# Editing an antibody against a bacterial DUF2442 protein

The target is a bacterial DUF2442 domain-containing protein.

Target sequence: MIISPKKVWFDEDSMWVGLNDARVIGVPLAWFPRLLNATVAERERFELSAFGIHWEHLDEDISVEGLLAGQGDLTRTPIKVA

Starting antibody Fv, numbered sequentially along each chain: VH: QVQLVQSGAEVKKPGSSVKVSCKASGGKLPILLFSWVRQAPGQGLEWMGWIVAVLDVTNYAQKFQGRVIITADESSNTAYMELNSLKSEDTAVYYCAKPDPPDGPYYIETPRDPLAIWGQGTMVTVSS VL: DIVLTQTPLSLPVSLGDQASISCRSSQSLVDSDGNIYLHWYLQKPGQSPKLLIYKASNRASGVPDRFSGSGSGTDFTLKISRVEAEDLGVYFCSQSLQNPPRTFGAGTKLELK

Backbone model:
Amino acid sequence: MIISPKKVWFDEDSMWVGLNDARVIGVPLAWFPRLLNATVAERERFELSAFGIHWEHLDEDISVEGLLAGQGDLTRTPIKVA
Amino acid sequence: QVQLVQSGAEVKKPGSSVKVSCKASGGKLPILLFSWVRQAPGQGLEWMGWIVAVLDVTNYAQKFQGRVIITADESSNTAYMELNSLKSEDTAVYYCAKPDPPDGPYYIETPRDPLAIWGQGTMVTVSS
Amino acid sequence: DIVLTQTPLSLPVSLGDQASISCRSSQSLVDSDGNIYLHWYLQKPGQSPKLLIYKASNRASGVPDRFSGSGSGTDFTLKISRVEAEDLGVYFCSQSLQNPPRTFGAGTKLELK
């Protein structure tokens, strides 16, 4: 079974991702400057795929695998280029 | 700190239904994962089911399938457990419980997390 | 369902004793993620259960270091190095690997001799 995003929502400082296996991931918006600096309307314009979340107009692409890997990987991995 | 406050004790007749509420308050509550566990007098703990409210996903123990309905109201941070067709053996204290909120901005919450926060319990007595 | 068998069911102690409680699972509680989904709860008289140890060996917040958990696979142990009066009550092991249904052991009552 592929672990896919089912729902995405936001609060003031976090992105929340619900997965099809009933897990819920909380992640700081600060990890994603393009989302952090976007308006509420821009953040809400995403497409879900089997493997991740895509914002066409922000040129941002976040994988479920990357979210599950967590902060440690982001601090040692180059920032994803749009 | 997150607290769970449950509705008060109830006395019910066999064949009727009961609905117990569990309100979460305090702290940051972005995820509404609630589990229900009961304990008959002098007995051990028996898991009944859980809900992930934001995803509208529920799962029940097979023993209660068809008799239990677990729901939640996200706007009030409240979960409910309804048990139908009550029998005398359903006399128990009913607890709601949930995972501890994480201490950092990154975390993963799962139904497999331990139950760190418990309500005070609701005594339901089923008698003629 | 995963069956958890606790021994002993009753453990009379004197204050200051070391106590040891066993929990055996009908199947391994280690998942492919490497985590061990065995937890310990303490229920003091008239109170709700409280999480004591999670994932076999991690103490929950505020739990004194006289409590330790160990084990992997199917055999687990909770130890109390020096029993205090506040430690009396019923100890439950619980698994969350298979959820639904989460299951509990029958409990071990820690009580004064």

Every structure and binding outcome described here is computed, not measured.

## The heavy CDR3 and its neighboring loops

What happens with heavy Y106→S?

Prediction: The modelled interaction gets weaker. The tyrosine lies against target I25, V27, W31 and G70, and hydrogen-bonds to the backbone of target L67, L68 and G70. Serine touches only target V27 and W31, and the antibody shifts its position. It is probably too short to fill this hydrophobic site and reach the backbone beyond. The starting design remains the parent sequence.

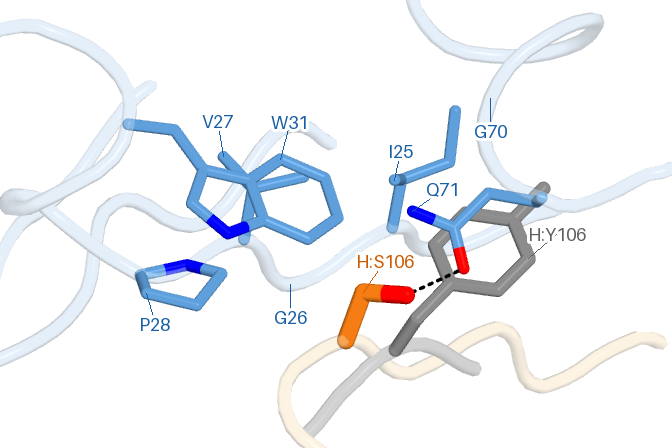
Heavy Y106→S near target I25, V27, W31 and G70, with the old side chain in gray, the new one in orange and target residues in blue. In every panel, a dashed line is a polar contact in that particular model; the discussion ignores those that don't recur across predictions.

How do heavy I31→L in CDR1 and heavy L55→D in CDR2 fare together?

Prediction: The calculation strongly disfavors the pair, and neither edit is kept. Heavy position 31 loses its contacts with target W16 and V24. The aspartate forms a salt bridge with target K6, but gives up leucine's backbone hydrogen bond to that residue and its packing against target K7, G18, A22 and V24. Heavy Y106 also loses its bond to target G70. The lost packing plausibly outweighs the new charge pair, though the edits' separate effects are unknown.

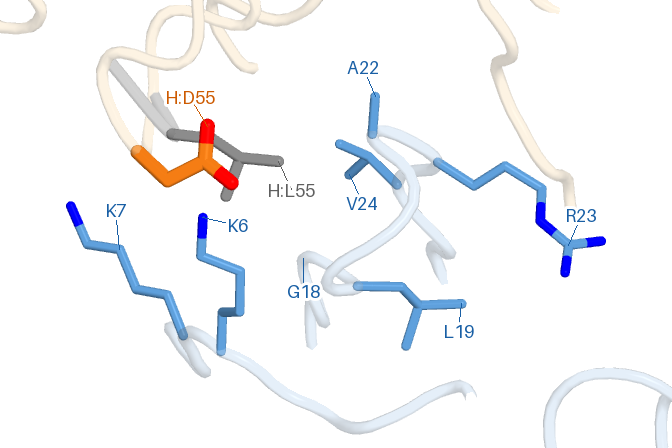
Heavy L55→D beside target K6, K7, G18, A22 and V24.

What does heavy E109→I do in CDR3?

Prediction: The modelled interaction gets stronger, and this design becomes the parent sequence. Both residues make the same backbone-to-backbone hydrogen bond with target V24, so the contacts do not explain the gain. One possibility is that isoleucine, being beta-branched, suits the extended shape needed to pair with a target strand.

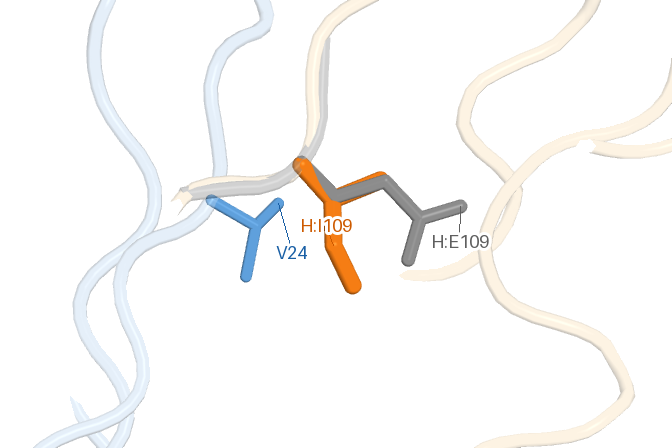
Heavy E109→I next to target V24.

## The light CDR3 and heavy CDR2

Does light L97→F make a difference?

Prediction: The calculation sees essentially no change. Neither leucine nor the larger aromatic ring makes lasting contact with the target from this CDR3 position. The parent sequence keeps leucine.

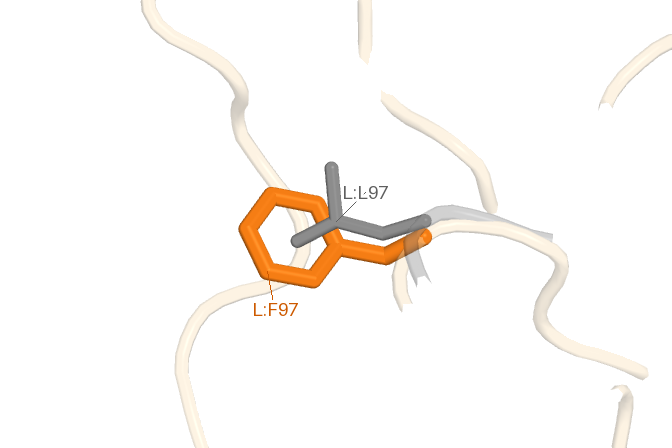
Light L97→F, with the old binder overlaid on the new pose and no target residue close enough to draw.

What about heavy T58→A?

Prediction: The modelled interaction holds steady. This CDR2 residue has no stable target contact before or after losing its hydroxyl group, and the edit is not carried forward.

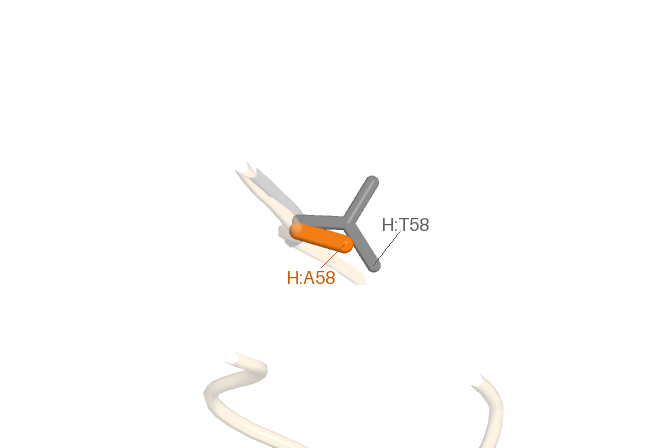
Heavy T58→A, with the old binder overlaid on the new pose and no target residue nearby.

How does heavy L55→V compare with the parent sequence?

Prediction: The two come out about level. In the current parent, the leucine rests against target G18 and A22. Valine touches target K6 and G18 and hydrogen-bonds to K6 through its backbone, while neighboring heavy V54 loses its bond to target K7. These gains and losses may cancel. Leucine stays.

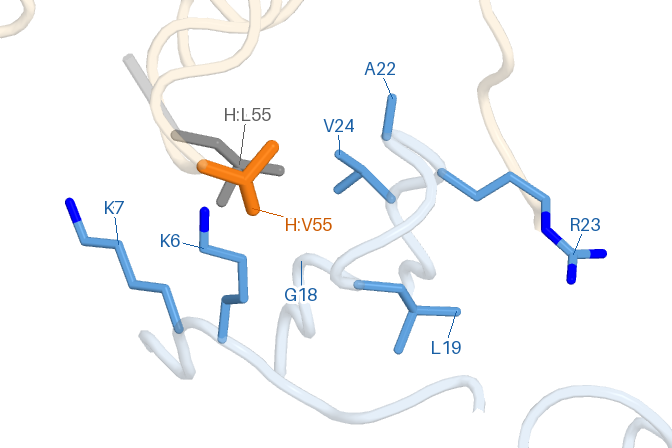
Heavy L55→V among target K6, K7, G18 and A22.

## The heavy chain's aromatic residues

What follows from combining heavy W50→L with heavy Y106→W?

Prediction: The pair is neither favored nor disfavored, so the parent sequence stands. Heavy position 50, in CDR2, loses contact with target A22. At heavy 106, tryptophan still meets target V27, W31 and G70, and trades packing against I25 for L68 and A69. It keeps the hydrogen bond to the target backbone at L67, but not those at L68 and G70. Another large ring with a hydrogen-bond donor seems acceptable here, although the two edits could be offsetting each other.

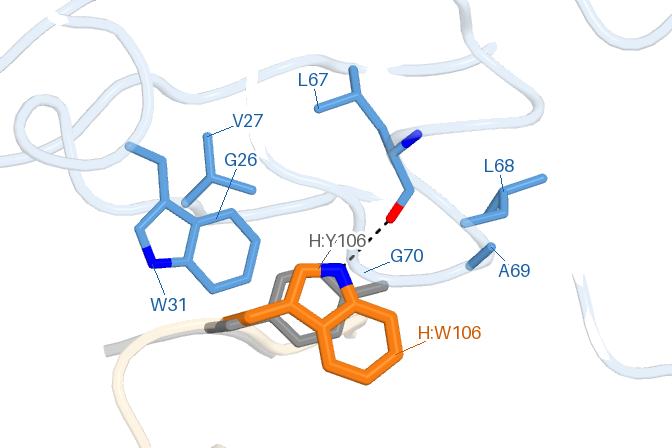
Heavy Y106→W with target V27, W31 and L67 through G70.

And heavy Y106→L together with heavy Y107→D?

Prediction: This design is disfavored by the calculation and set aside. Leucine contacts target V27, W31, G70 and Q71, and its backbone bonds to Q71, but the tyrosine's bonds to the target backbone disappear. Aspartate at heavy 107 preserves the backbone pairing with target G26 and loses contact with target W16. The antibody shifts, and heavy P102 now touches that tryptophan. The result fits a preference for a hydrogen-bonding aromatic at heavy 106, but the new charge next door may also contribute.

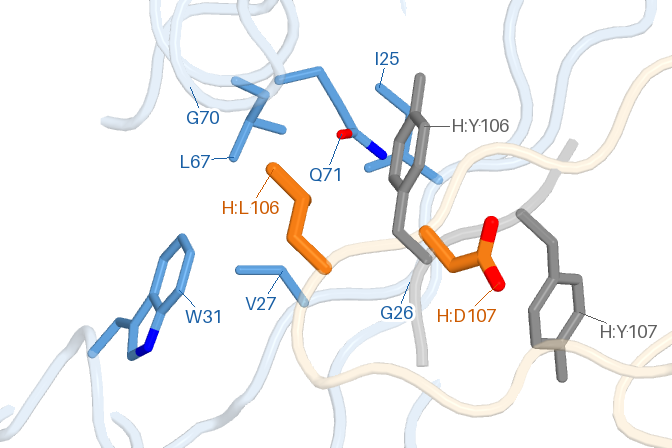
Heavy Y106→L and Y107→D near target G26, V27, W31, G70 and Q71.

## Along the CDR1 and CDR3 loops

What is the effect of heavy L32→N?

Prediction: Modelled binding is about the same. Although it directly follows heavy I31 in CDR1, this position has no persistent target contact, whether hydrophobic or polar. The edit is not kept.

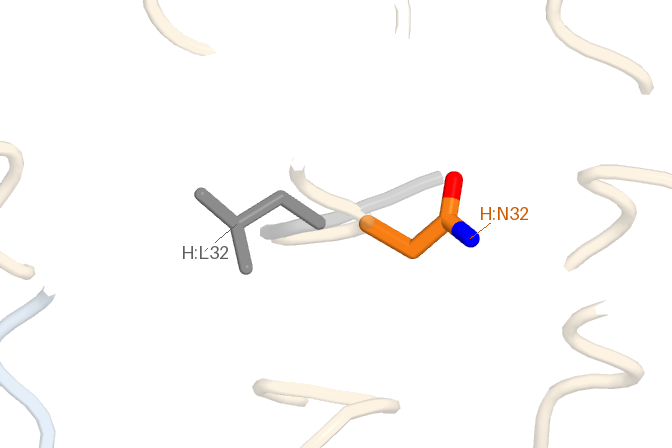
Heavy L32→N, with the old binder overlaid on the new pose and no target residue in range.

How does the interface respond to heavy T110→S?

Prediction: The calculation favors serine, which joins heavy I109 in the parent sequence. Both threonine and serine sit against target R23, so the contacts leave the gain unexplained. Removing a methyl group while keeping the hydroxyl might let this stretch of CDR3 settle more comfortably.

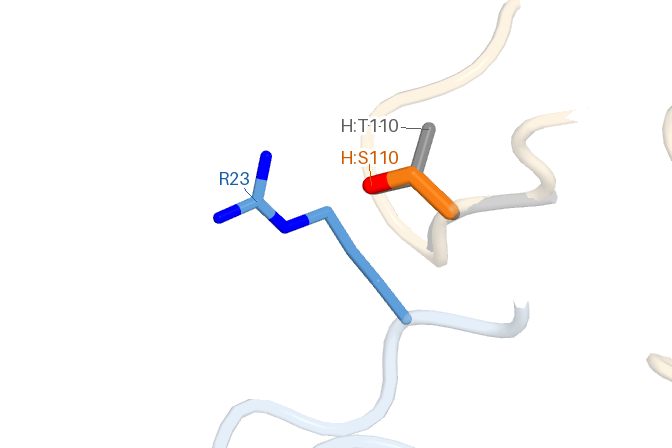
Heavy T110→S beside target R23.

What comes of heavy P30→K with light N99→T?

Prediction: There is no appreciable change, and neither edit is retained. Lysine in heavy CDR1 leans on target W16 as proline does, perhaps using the hydrocarbon part of its side chain. Light position 99, in CDR3, makes no steady contact in either form.

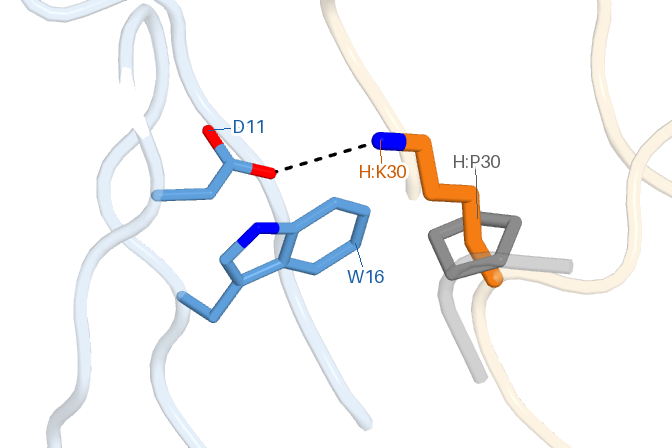
Heavy P30→K near target D11 and W16.

Does light N35→D alter the picture?

Prediction: The calculation has no real preference. The edit adds a negative charge to light CDR1, but neither residue engages the target consistently. Asparagine remains.

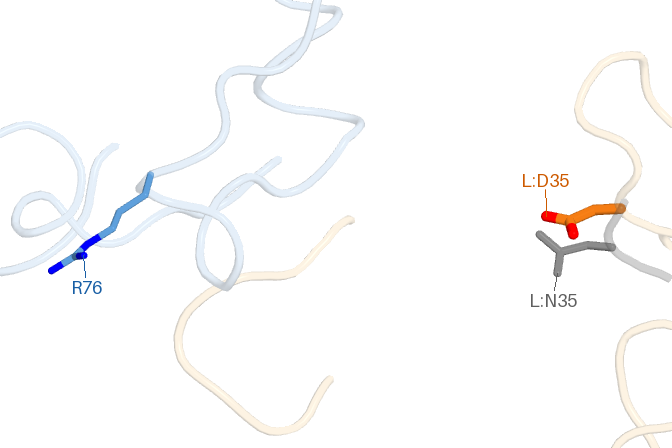
Light N35→D with target R76.

## Around target W16 and the neighboring strand

What happens when heavy A53→P accompanies heavy Y107→I?

Prediction: The modelled interaction strengthens, and both edits enter the parent sequence. Heavy position 53 has no stable target contact either way. Isoleucine at heavy 107 keeps the backbone hydrogen bond with target G26 while losing tyrosine's packing against target W16 and G26. No new contact accounts for the gain. Proline may stiffen CDR2, or isoleucine may encourage strand pairing in CDR3, but neither edit can be credited alone.

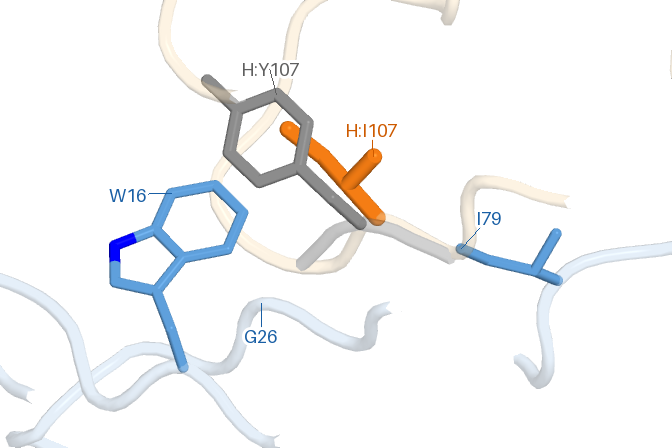
Heavy Y107→I near target W16, G26 and I79.

How does heavy I31→L fare alongside light D33→L?

Prediction: The result is roughly a tie, leaving the parent sequence in place. Heavy I31 contacts target W9, W16 and V24, whereas leucine holds none of these, and the pose moves. Light position 33, in CDR1, has no lasting contact before or after. Since heavy I31→L is tolerated here, heavy L55→D becomes the likelier cause of the earlier large loss, although the surrounding sequence now differs.

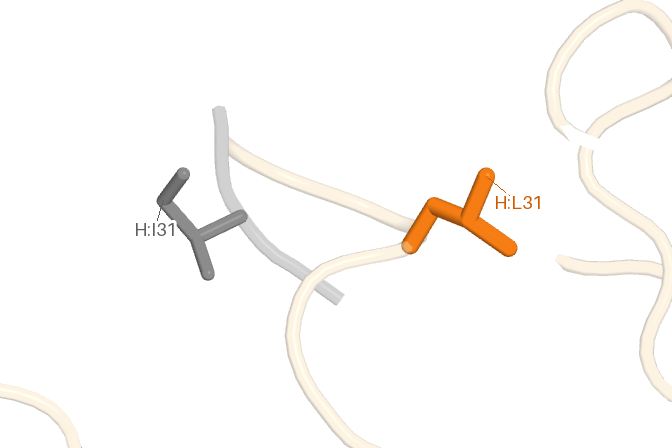
Heavy I31→L, with the old binder overlaid on the new pose and no target residue near enough to show.

What does heavy P105→R bring to CDR3?

Prediction: Computed binding stays about where it is. Arginine retains proline's contact with target P28 and also reaches target D13, forming a salt bridge. The cost of shedding water and ordering a flexible side chain may cancel that attraction. Proline stays.

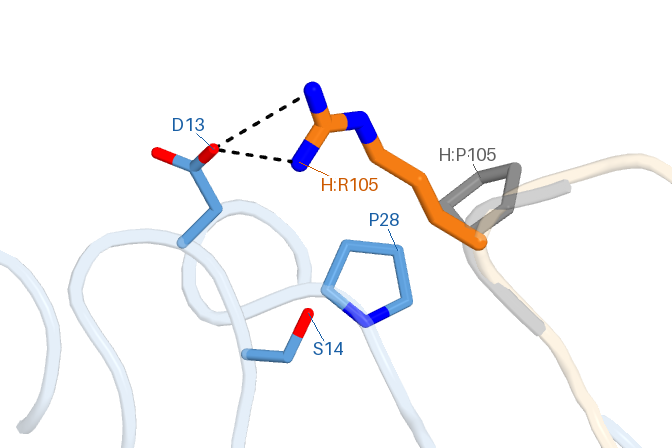
Heavy P105→R beside target D13, S14 and P28.

What about heavy I109→V?

Prediction: The modelled interaction is essentially unchanged, and isoleucine is retained. Valine makes the same backbone hydrogen bond with target V24. Both residues are uncharged and beta-branched, which suggests that these shared traits matter more than isoleucine's extra carbon.

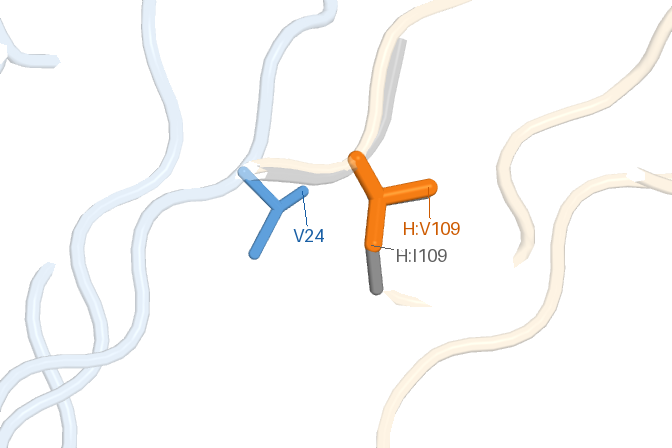
Heavy I109→V next to target V24.

## The whole interface

The best design carries heavy A53→P, Y107→I, E109→I and T110→S, with an unchanged light chain. Its modelled interaction is far stronger than the starting design's, and its interface is predicted with confidence.

Final sequence: VH: QVQLVQSGAEVKKPGSSVKVSCKASGGKLPILLFSWVRQAPGQGLEWMGWIVPVLDVTNYAQKFQGRVIITADESSNTAYMELNSLKSEDTAVYYCAKPDPPDGPYIIISPRDPLAIWGQGTMVTVSS VL: DIVLTQTPLSLPVSLGDQASISCRSSQSLVDSDGNIYLHWYLQKPGQSPKLLIYKASNRASGVPDRFSGSGSGTDFTLKISRVEAEDLGVYFCSQSLQNPPRTFGAGTKLELK

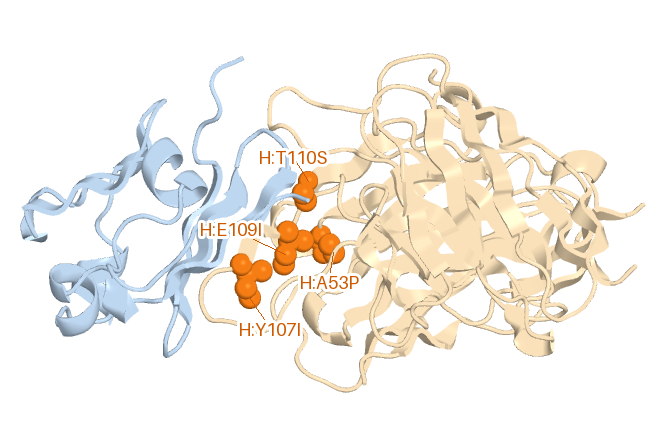
The final complex, with the target in pale blue, the binder in pale orange and side chains that differ from the start as orange spheres.

The predictions favor a heavy CDR3 that runs along the target strand from A22 to P28. Heavy 107 and 109 pair with the backbone of target G26 and V24, and uncharged, beta-branched residues appear to suit them, with more direct evidence at 109. Around these bonds, heavy P105, I108 and P111 meet target P28, I25 and A22, respectively. At heavy 110, facing target R23, serine is preferred to threonine. Heavy 106 does best as a large aromatic that can cover target V27 and W31 and donate a hydrogen bond to the backbone near target L67.

The other heavy loops supply a mostly hydrophobic surface. Heavy P30, I31, W50, V54 and L55 together cover target W9, W16, A22 and V24. Several tolerate edits, and either leucine or valine serves at heavy 55.

The calculations argue against shrinking heavy 106 to serine and, less certainly because they come in paired edits, against leucine there or aspartate at heavy 55 or 107. Designs that add a salt bridge to target K6 or D13, or edit the light chain, show no predicted gain.